# Changing a nanobody against a bacterial RNA-binding protein

The target, a bacterial RNA-binding protein: MSKRENDSISIEDLMQLFIKENNLTKGMQKIKIEETWSKMMGPGVATHTSAVKLQNKTLLIHLTSSVLREELSYGKEKIIKMMNEEIGEEIITKLMLV

The starting nanobody, numbered sequentially along its chain: QVQLVESGGGLVQPGGSLRLSCVASGFTVGDYRMNWFRQAPGKEREFVAGVNGVVTISYYADSVKGRFTVSRDDAKNTVYLQMNSLKPEDTGVYYCKREGTRRHPDLWGQGTQVTVSS

The two are predicted to dock like this:
């Protein structure tokens, strides 16, 4: 049995591990959401999508085309349903087109 | 019994036009992303054009932009490909595809032959 201080982990070390793990989880979720968006919406929409973000169950889609933004605005609920069904869980409750 | 049946192919001279139809059975075309592909002899299938199922947004391969138009008639459950200014390099078998989802696999039609030749 050892009682050396090298057997303990500092608060700073624990905070860095937590931050690193959290960033990996957000990175994996971002990739999955981006892939699902591109798959379900297709090249015409994907080509004009500059960013895809999920924050607090809100899917934020940055579009480079105002015409496309207007067209998608009429289908927000269908888009949310389609995305959640493809993901396999209801992680999106709101869609913001910016 | 889901299926896609293409029609409208044929022999046409360069510069001519054809309209292909893809009639769907067993599902609603407006619920899926629907694409057209083509395959020339000895080559792999290549994307031509498609339409999003959620919104009416069409997209095209660079080689056909400005010449081809994809459209959807929900009342007839049919997807169309209007092909104008046809070139010999447009020759091939044209396939309609329903893009798969997590719960439903890709679905292909049988194809319709398009030949552009003098």
């Amino acid at each position: 049995m050892s009682k050396r201080e090298n057997d303990s982990i500092s608060i700073e070390d624990l905070m860095q591990l937590f931050i690193k793990e959290n960033n990996l989880t957000k990175g994996m979720q971002k990739i999955k959401i981006e892939e699902t968006w591109s798959k379900m919406m297709g090249p015409g929409v994907a080509t004009h999508t500059s960013a895809v973000k999920l924050q607090n169950k809100t899917l934020l889609i940055h579009l480079t085309s105002s015409v496309l933004r207007e067209e998608l605005s009429y289908g927000k609920e269908k888009i949310i349903k389609m995305m959640n069904e493809e993901i396999g869980e209801e992680i999106i409750t709101k869609l913001m087109l910016v | 019994q889901v299926q896609l049946v293409e029609s409208g192919g044929g022999l046409v001279q360069p510069g001519g036009s054809l309209r292909l139809s893809c009639v769907a059975s067993g599902f609603t075309v407006g619920d899926y992303r629907m694409n057209w592909f083509r395959q020339a002899p000895g080559k792999e299938r290549e994307f031509v054009a498609g339409v999003n199922g959620v919104v009416t947004i069409s997209y095209y391969a660079d080689s056909v932009k400005g010449r081809f138009t994809v459209s959807r008639d929900d009342a007839k459950n049919t997807v169309y490909l209007q092909m104008n200014s046809l070139k010999p390099e447009d020759t091939g078998v044209y396939y309609c595809k329903r893009e798969g989802t997590r719960r439903h696999p890709d679905l292909w039609g049988q194809g319709t032959q398009v030949t552009v030749s003098s």

All structures and outcomes here were predicted by a model, and none was measured.

## Y59K and R102K

The nanobody's Y59, in CDR2, rested on target P43 and G44. Its R102, in CDR3, hydrogen-bonded with the target backbone at E85 and E86 and lay against E86 and G88. This mutant was predicted to bind far worse than the start, with no reliable pose. Lysine keeps arginine's charge but offers fewer hydrogen bonds, and it lacks tyrosine's flat ring. Either loss could have mattered.

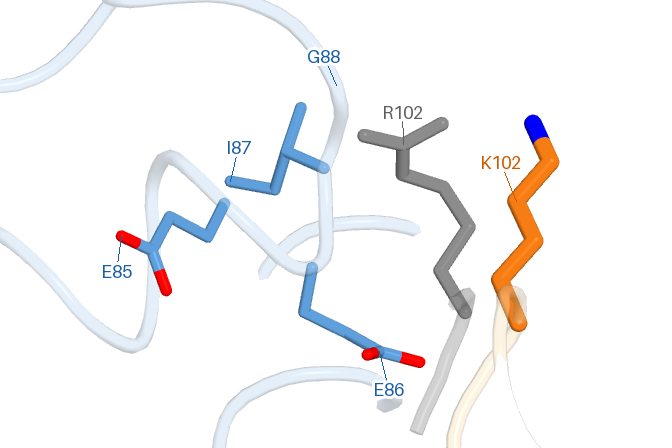
R102K laid onto the earlier pose near target E85, E86 and G88, with the old side chain gray, the new one orange and target residues blue. The close-ups each come from a single predicted structure, whose polar contacts are dashed; the text follows the consensus of the predictions, so the two can differ.

## V54L, V55N, G100N and T101I

In CDR2, V54 sat against target K78, I79 and M82, and V55 against L72. In CDR3, G100 and T101 only grazed the target around K39. The changes were predicted to be very harmful, leaving the placement uncertain. A larger leucine may have crowded the target helix, though any of the four could have been responsible.

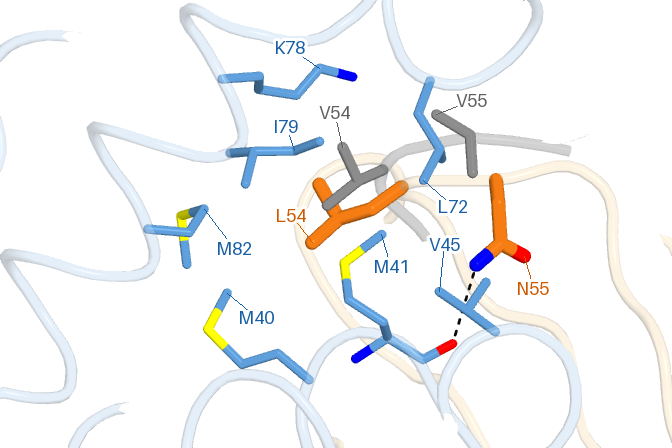
V54L and V55N near target L72, K78, I79 and M82.

## G53P and G100P

The backbone of nanobody G53 hydrogen-bonded to target K78, while G100 brushed K39. The two prolines were predicted to be harmless but no real help, so the start remained the current lead.

P53 kept the hydrogen bond and added contact with target M82. Nanobody V54 traded K78 and M82 for M41, against which N52 no longer packed. Gains and losses may have cancelled.

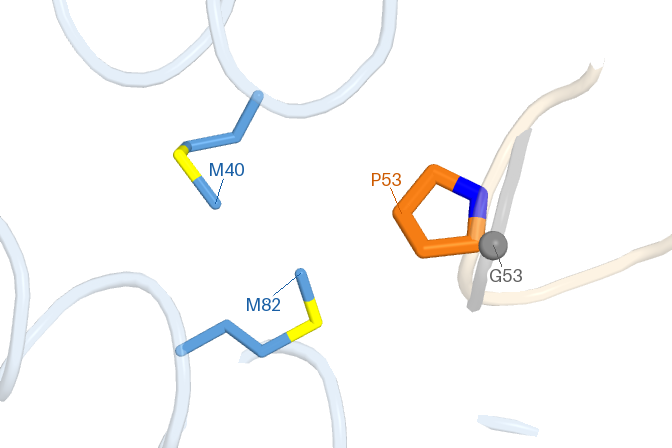
G53P beside target M40 and M82.

## D31L and Y59F

CDR1's D31 formed a salt bridge with target K78, and Y59 covered P43 and G44. Predicted binding diminished sharply, and no convincing complex emerged. Leucine cannot pair with a charge, and phenylalanine lacks tyrosine's hydroxyl, but the two effects could not be separated.

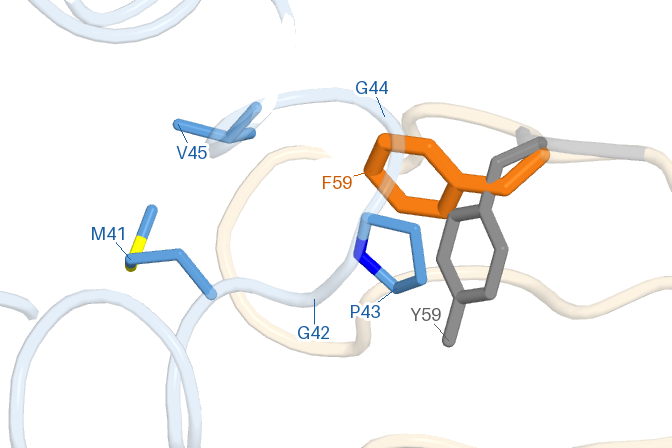
Y59F laid onto the earlier pose near target P43 and G44.

## G30D, D31I, R33F and N52G

Nanobody G30 and D31 held target K78 by a backbone hydrogen bond and a salt bridge. R33 bonded to the target's K39 backbone and leaned on G42, while N52 bonded to the M41 backbone. The mutant was predicted to bind much worse and had no dependable pose. Removing three polar side chains from the interface at once probably cost too much.

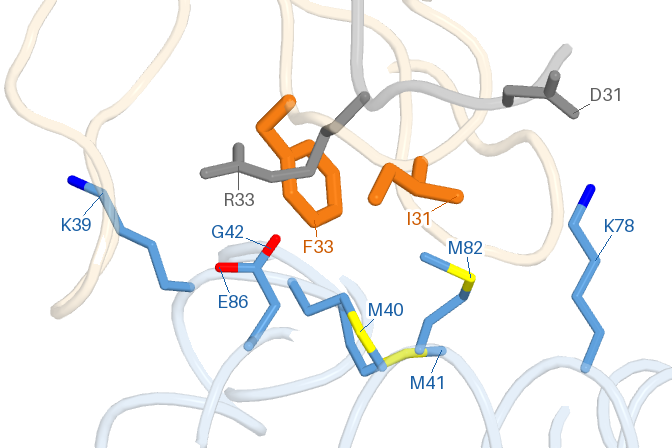
R33F and D31I near target K39, G42 and K78.

## N52I, G53P, S58A and G100P

Nanobody N52 lay against target M41 and bonded to its backbone, and G53 bonded to K78. S58 had no lasting contact, and G100 skimmed K39. This combination was predicted to boost binding and became the current lead.

I52 now nestled against target M41 and V45, and P53 against M40 and M82. The K78 hydrogen bonds from nanobody positions 30 and 53 disappeared, as did some packing by V54 and V55. Since the prolines alone had been neutral, isoleucine meeting a hydrophobic patch was a plausible source of the gain, although S58A or the combination may have contributed.

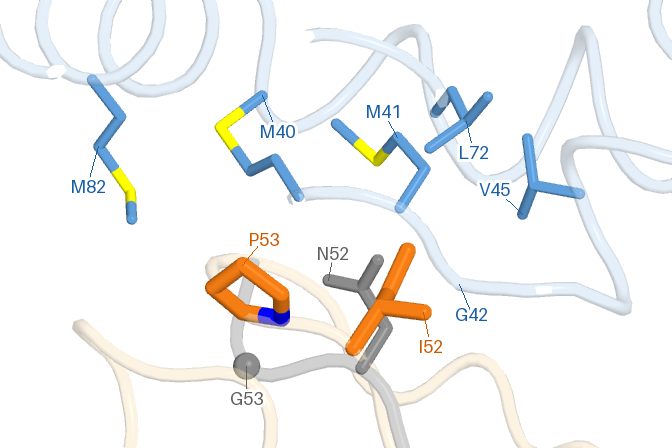
N52I and G53P against target M40, M41, V45 and M82.

## R33L and R102L

These two nanobody arginines reached the target backbone, R33 at K39 and R102 at E85 and E86. Replacing both was predicted to be severely harmful, and the model could not settle on a pose. Leucine's side chain donates no hydrogen bonds, so it presumably could not anchor either spot.

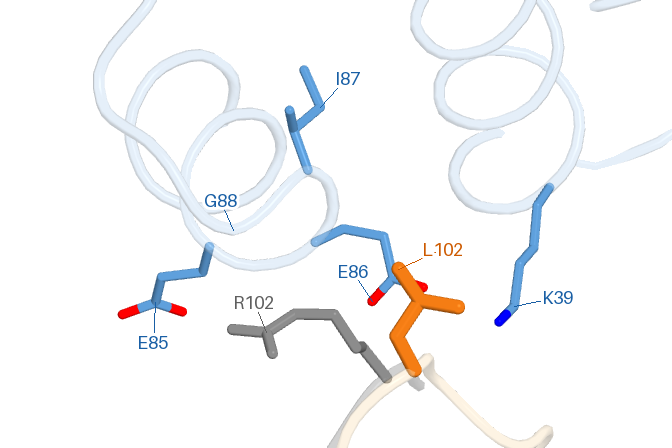
R102L laid onto the earlier pose near target E85, E86 and G88.

## P53M and Y59S

The current lead's P53 touched target M40 and M82, and its Y59 touched P43 and G44. The pair was predicted to diminish binding greatly, with no trustworthy placement. Methionine may have loosened a turn that proline held rigid, while serine offers little surface in place of a ring.

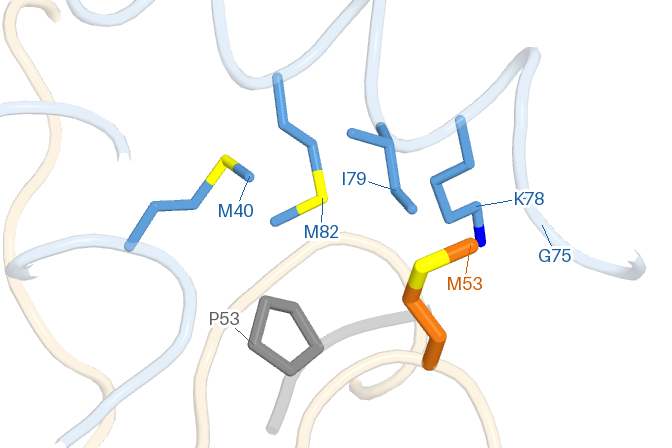
P53M near target M40 and M82.

## I52W, Y59L, P100Q and T101H

Nanobody I52 and Y59 together covered target M41, P43, G44 and V45, whereas P100 and T101 were at the fringe near K39. Far worse binding was predicted, without a credible pose. Tryptophan may have been too bulky for isoleucine's space, though the other changes obscured the cause.

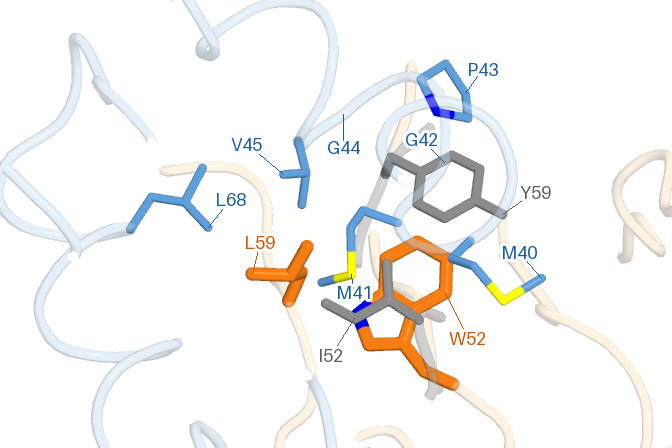
I52W and Y59L near target M41, P43, G44 and V45.

## I52K and I57L

Both isoleucines met target helices: I52 at M41 and V45, and I57 at L68, E71 and L72. The changes were predicted to do substantial harm, and the binding position became uncertain. Burying lysine's charge among hydrophobic residues was a likely cost, and leucine's different branching may also have fitted poorly.

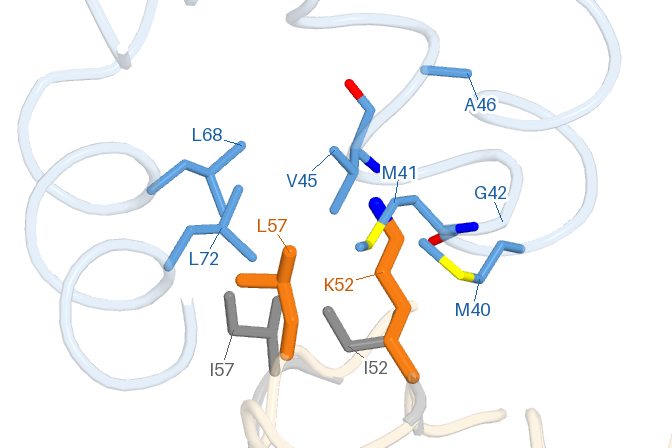
I57L and I52K laid onto the earlier pose near target M41, V45, L68 and L72.

## H104N and D106E

Neither of these CDR3 residues touched the target consistently. The mutant was predicted to bind better, and it took over as the current lead. N104 and E106 also stayed clear of the target, so contacts did not explain the gain. An effect on loop shape was one possibility.

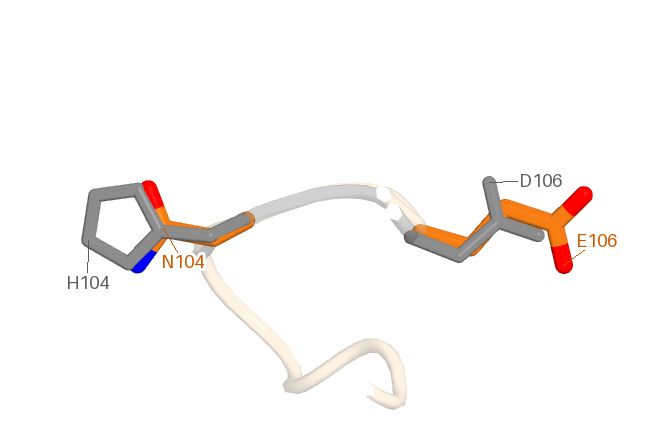
H104N and D106E, with no target residue close enough to be drawn.

## Y32F and V55G

CDR1's Y32 made no regular contact, and V55 by now only brushed target E71, L72 and G75. The changes were predicted to be helpful and were carried forward into the current lead.

Neither new residue held onto the target, but the backbones of nanobody G30 and P53 regained their hydrogen bonds to target K78. Meanwhile, D31 lost its salt bridge, P53 left M40 and V54 left K78. Glycine may have let the CDR2 turn resettle, although Y32F could equally have shifted CDR1.

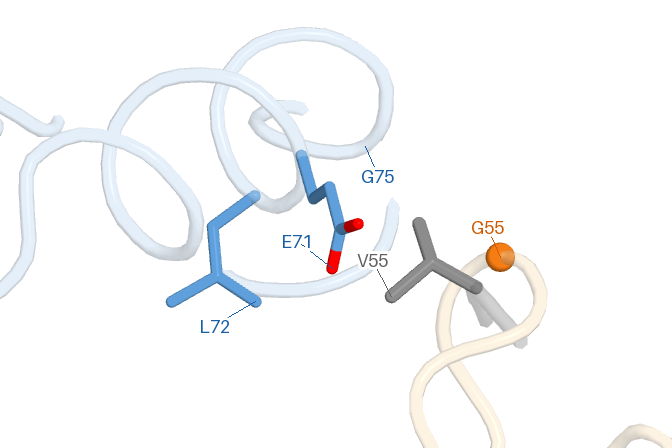
V55G near target E71, L72 and G75.

## R33H and Y59A

Nanobody R33 still bonded to the target's K39 backbone and lay on G42, with Y59 resting on P43. Predicted binding fell steeply. H33 only grazed K39, M40 and G42, and A59 scarcely reached P43 and G44. Both replacements were probably too short to do the original jobs.

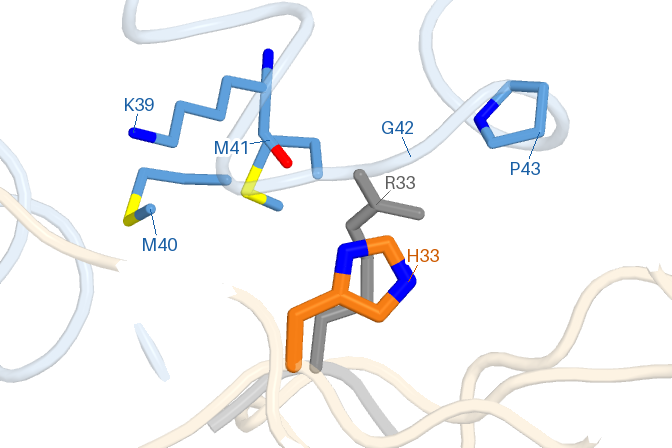
R33H near target K39, M40 and G42.

## I52L, I57M, Y59F and R102N

In CDR2, I52 touched target M41, I57 spanned L68, E71 and L72, and Y59 touched P43. R102 gripped the target's E85 and E86 backbone. This mutant was predicted to bind far worse than the current lead.

It nevertheless made new contacts: L52 added target V45, N102 hydrogen-bonded to K39 and E86, and nanobody T56 bonded to E71. However, M57 kept only L68, F59 slid to G44 and V45, and N102 missed E85 and G88. The new contacts apparently did not compensate for the original fit.

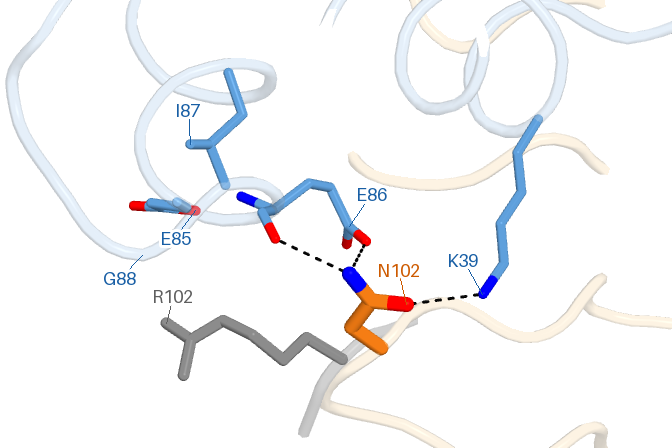
R102N near target K39, E85 and E86.

## R33G, I57G, Y59I and P100S

Nanobody R33 contacted target K39 and G42, I57 the helix around L68 and L72, and Y59 the ring of P43. P100 was marginally in touch with K39. The set was predicted to be very harmful, yielding no reliable complex. The glycines alone removed two interface side chains, probably leaving gaps.

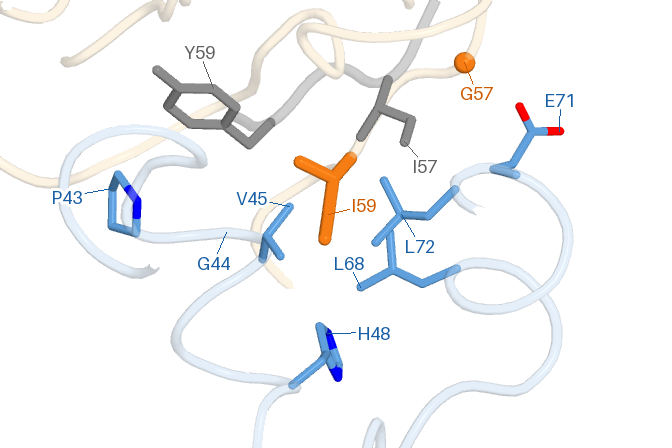
Y59I and I57G near target P43, L68, E71 and L72.

## V54A, I57V, T101K and R102T

Nanobody V54 lay against target G75 and I79, and I57 against L68, E71 and L72. T101 brushed K39, M40 and E86, beside R102's bonds to E85 and E86. The changes were predicted to diminish binding heavily.

A54 lost target G75, V57 lost L72, and T102 held only E86, which K101 merely grazed. The D31 salt bridge returned, but P53's hydrogen bond and Y59's contact with P43 went. Shortening three contacting side chains likely loosened the fit.

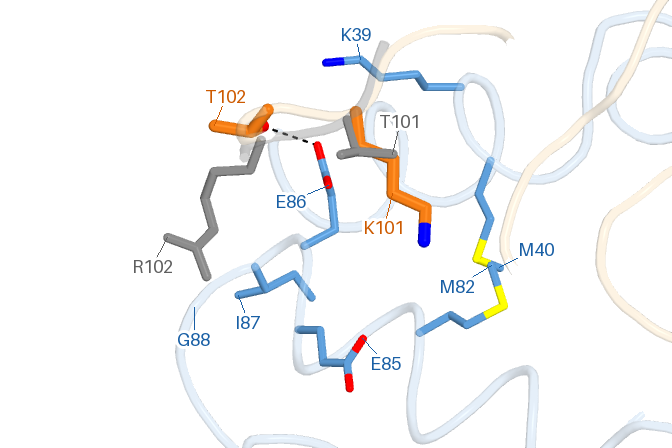
R102T and T101K near target M82, E85 and E86.

## The final design and what the predictions favor

The best design was the Y32F and V55G mutant, which also carried N52I, G53P, S58A, G100P, H104N and D106E. It was predicted to bind far better than the start, with a confidently modelled interface.

Its sequence: QVQLVESGGGLVQPGGSLRLSCVASGFTVGDFRMNWFRQAPGKEREFVAGVIPVGTIAYYADSVKGRFTVSRDDAKNTVYLQMNSLKPEDTGVYYCKREPTRRNPELWGQGTQVTVSS

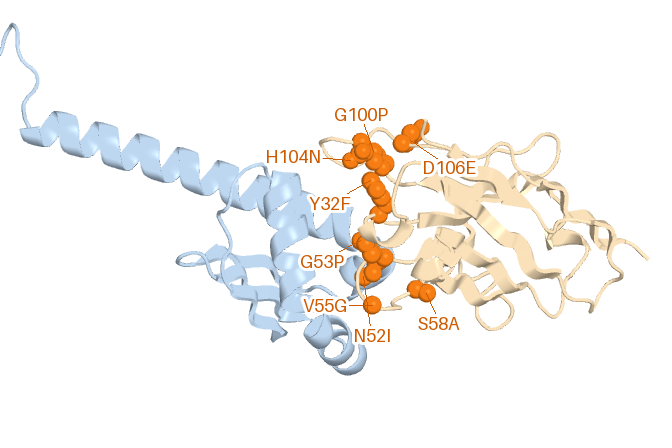
The whole final complex, with the target pale blue, the nanobody pale orange and side chains that differ from the start as orange spheres.

The predictions favored compact hydrophobic side chains in CDR2 against the target's helices: I52 on M41, P53 on M82, V54 on G75 and I79, and I57 on L68, E71 and L72. They also favored tyrosine at nanobody position 59, over target P43, and long hydrogen-bonding arginines at 33 and 102, reaching the target backbone at K39 and at E85 and E86. Target K78 was held by the backbones of G30 and P53, and its salt bridge with D31 appeared dispensable.

Every mutant that replaced R33, I57, Y59 or R102 was predicted to bind far worse, even with similar residues, although none of these changes was tested alone. The predictions therefore favored keeping those anchors, avoiding charge or great bulk at position 52, and exploring peripheral nanobody positions such as 32, 55, 104 and 106.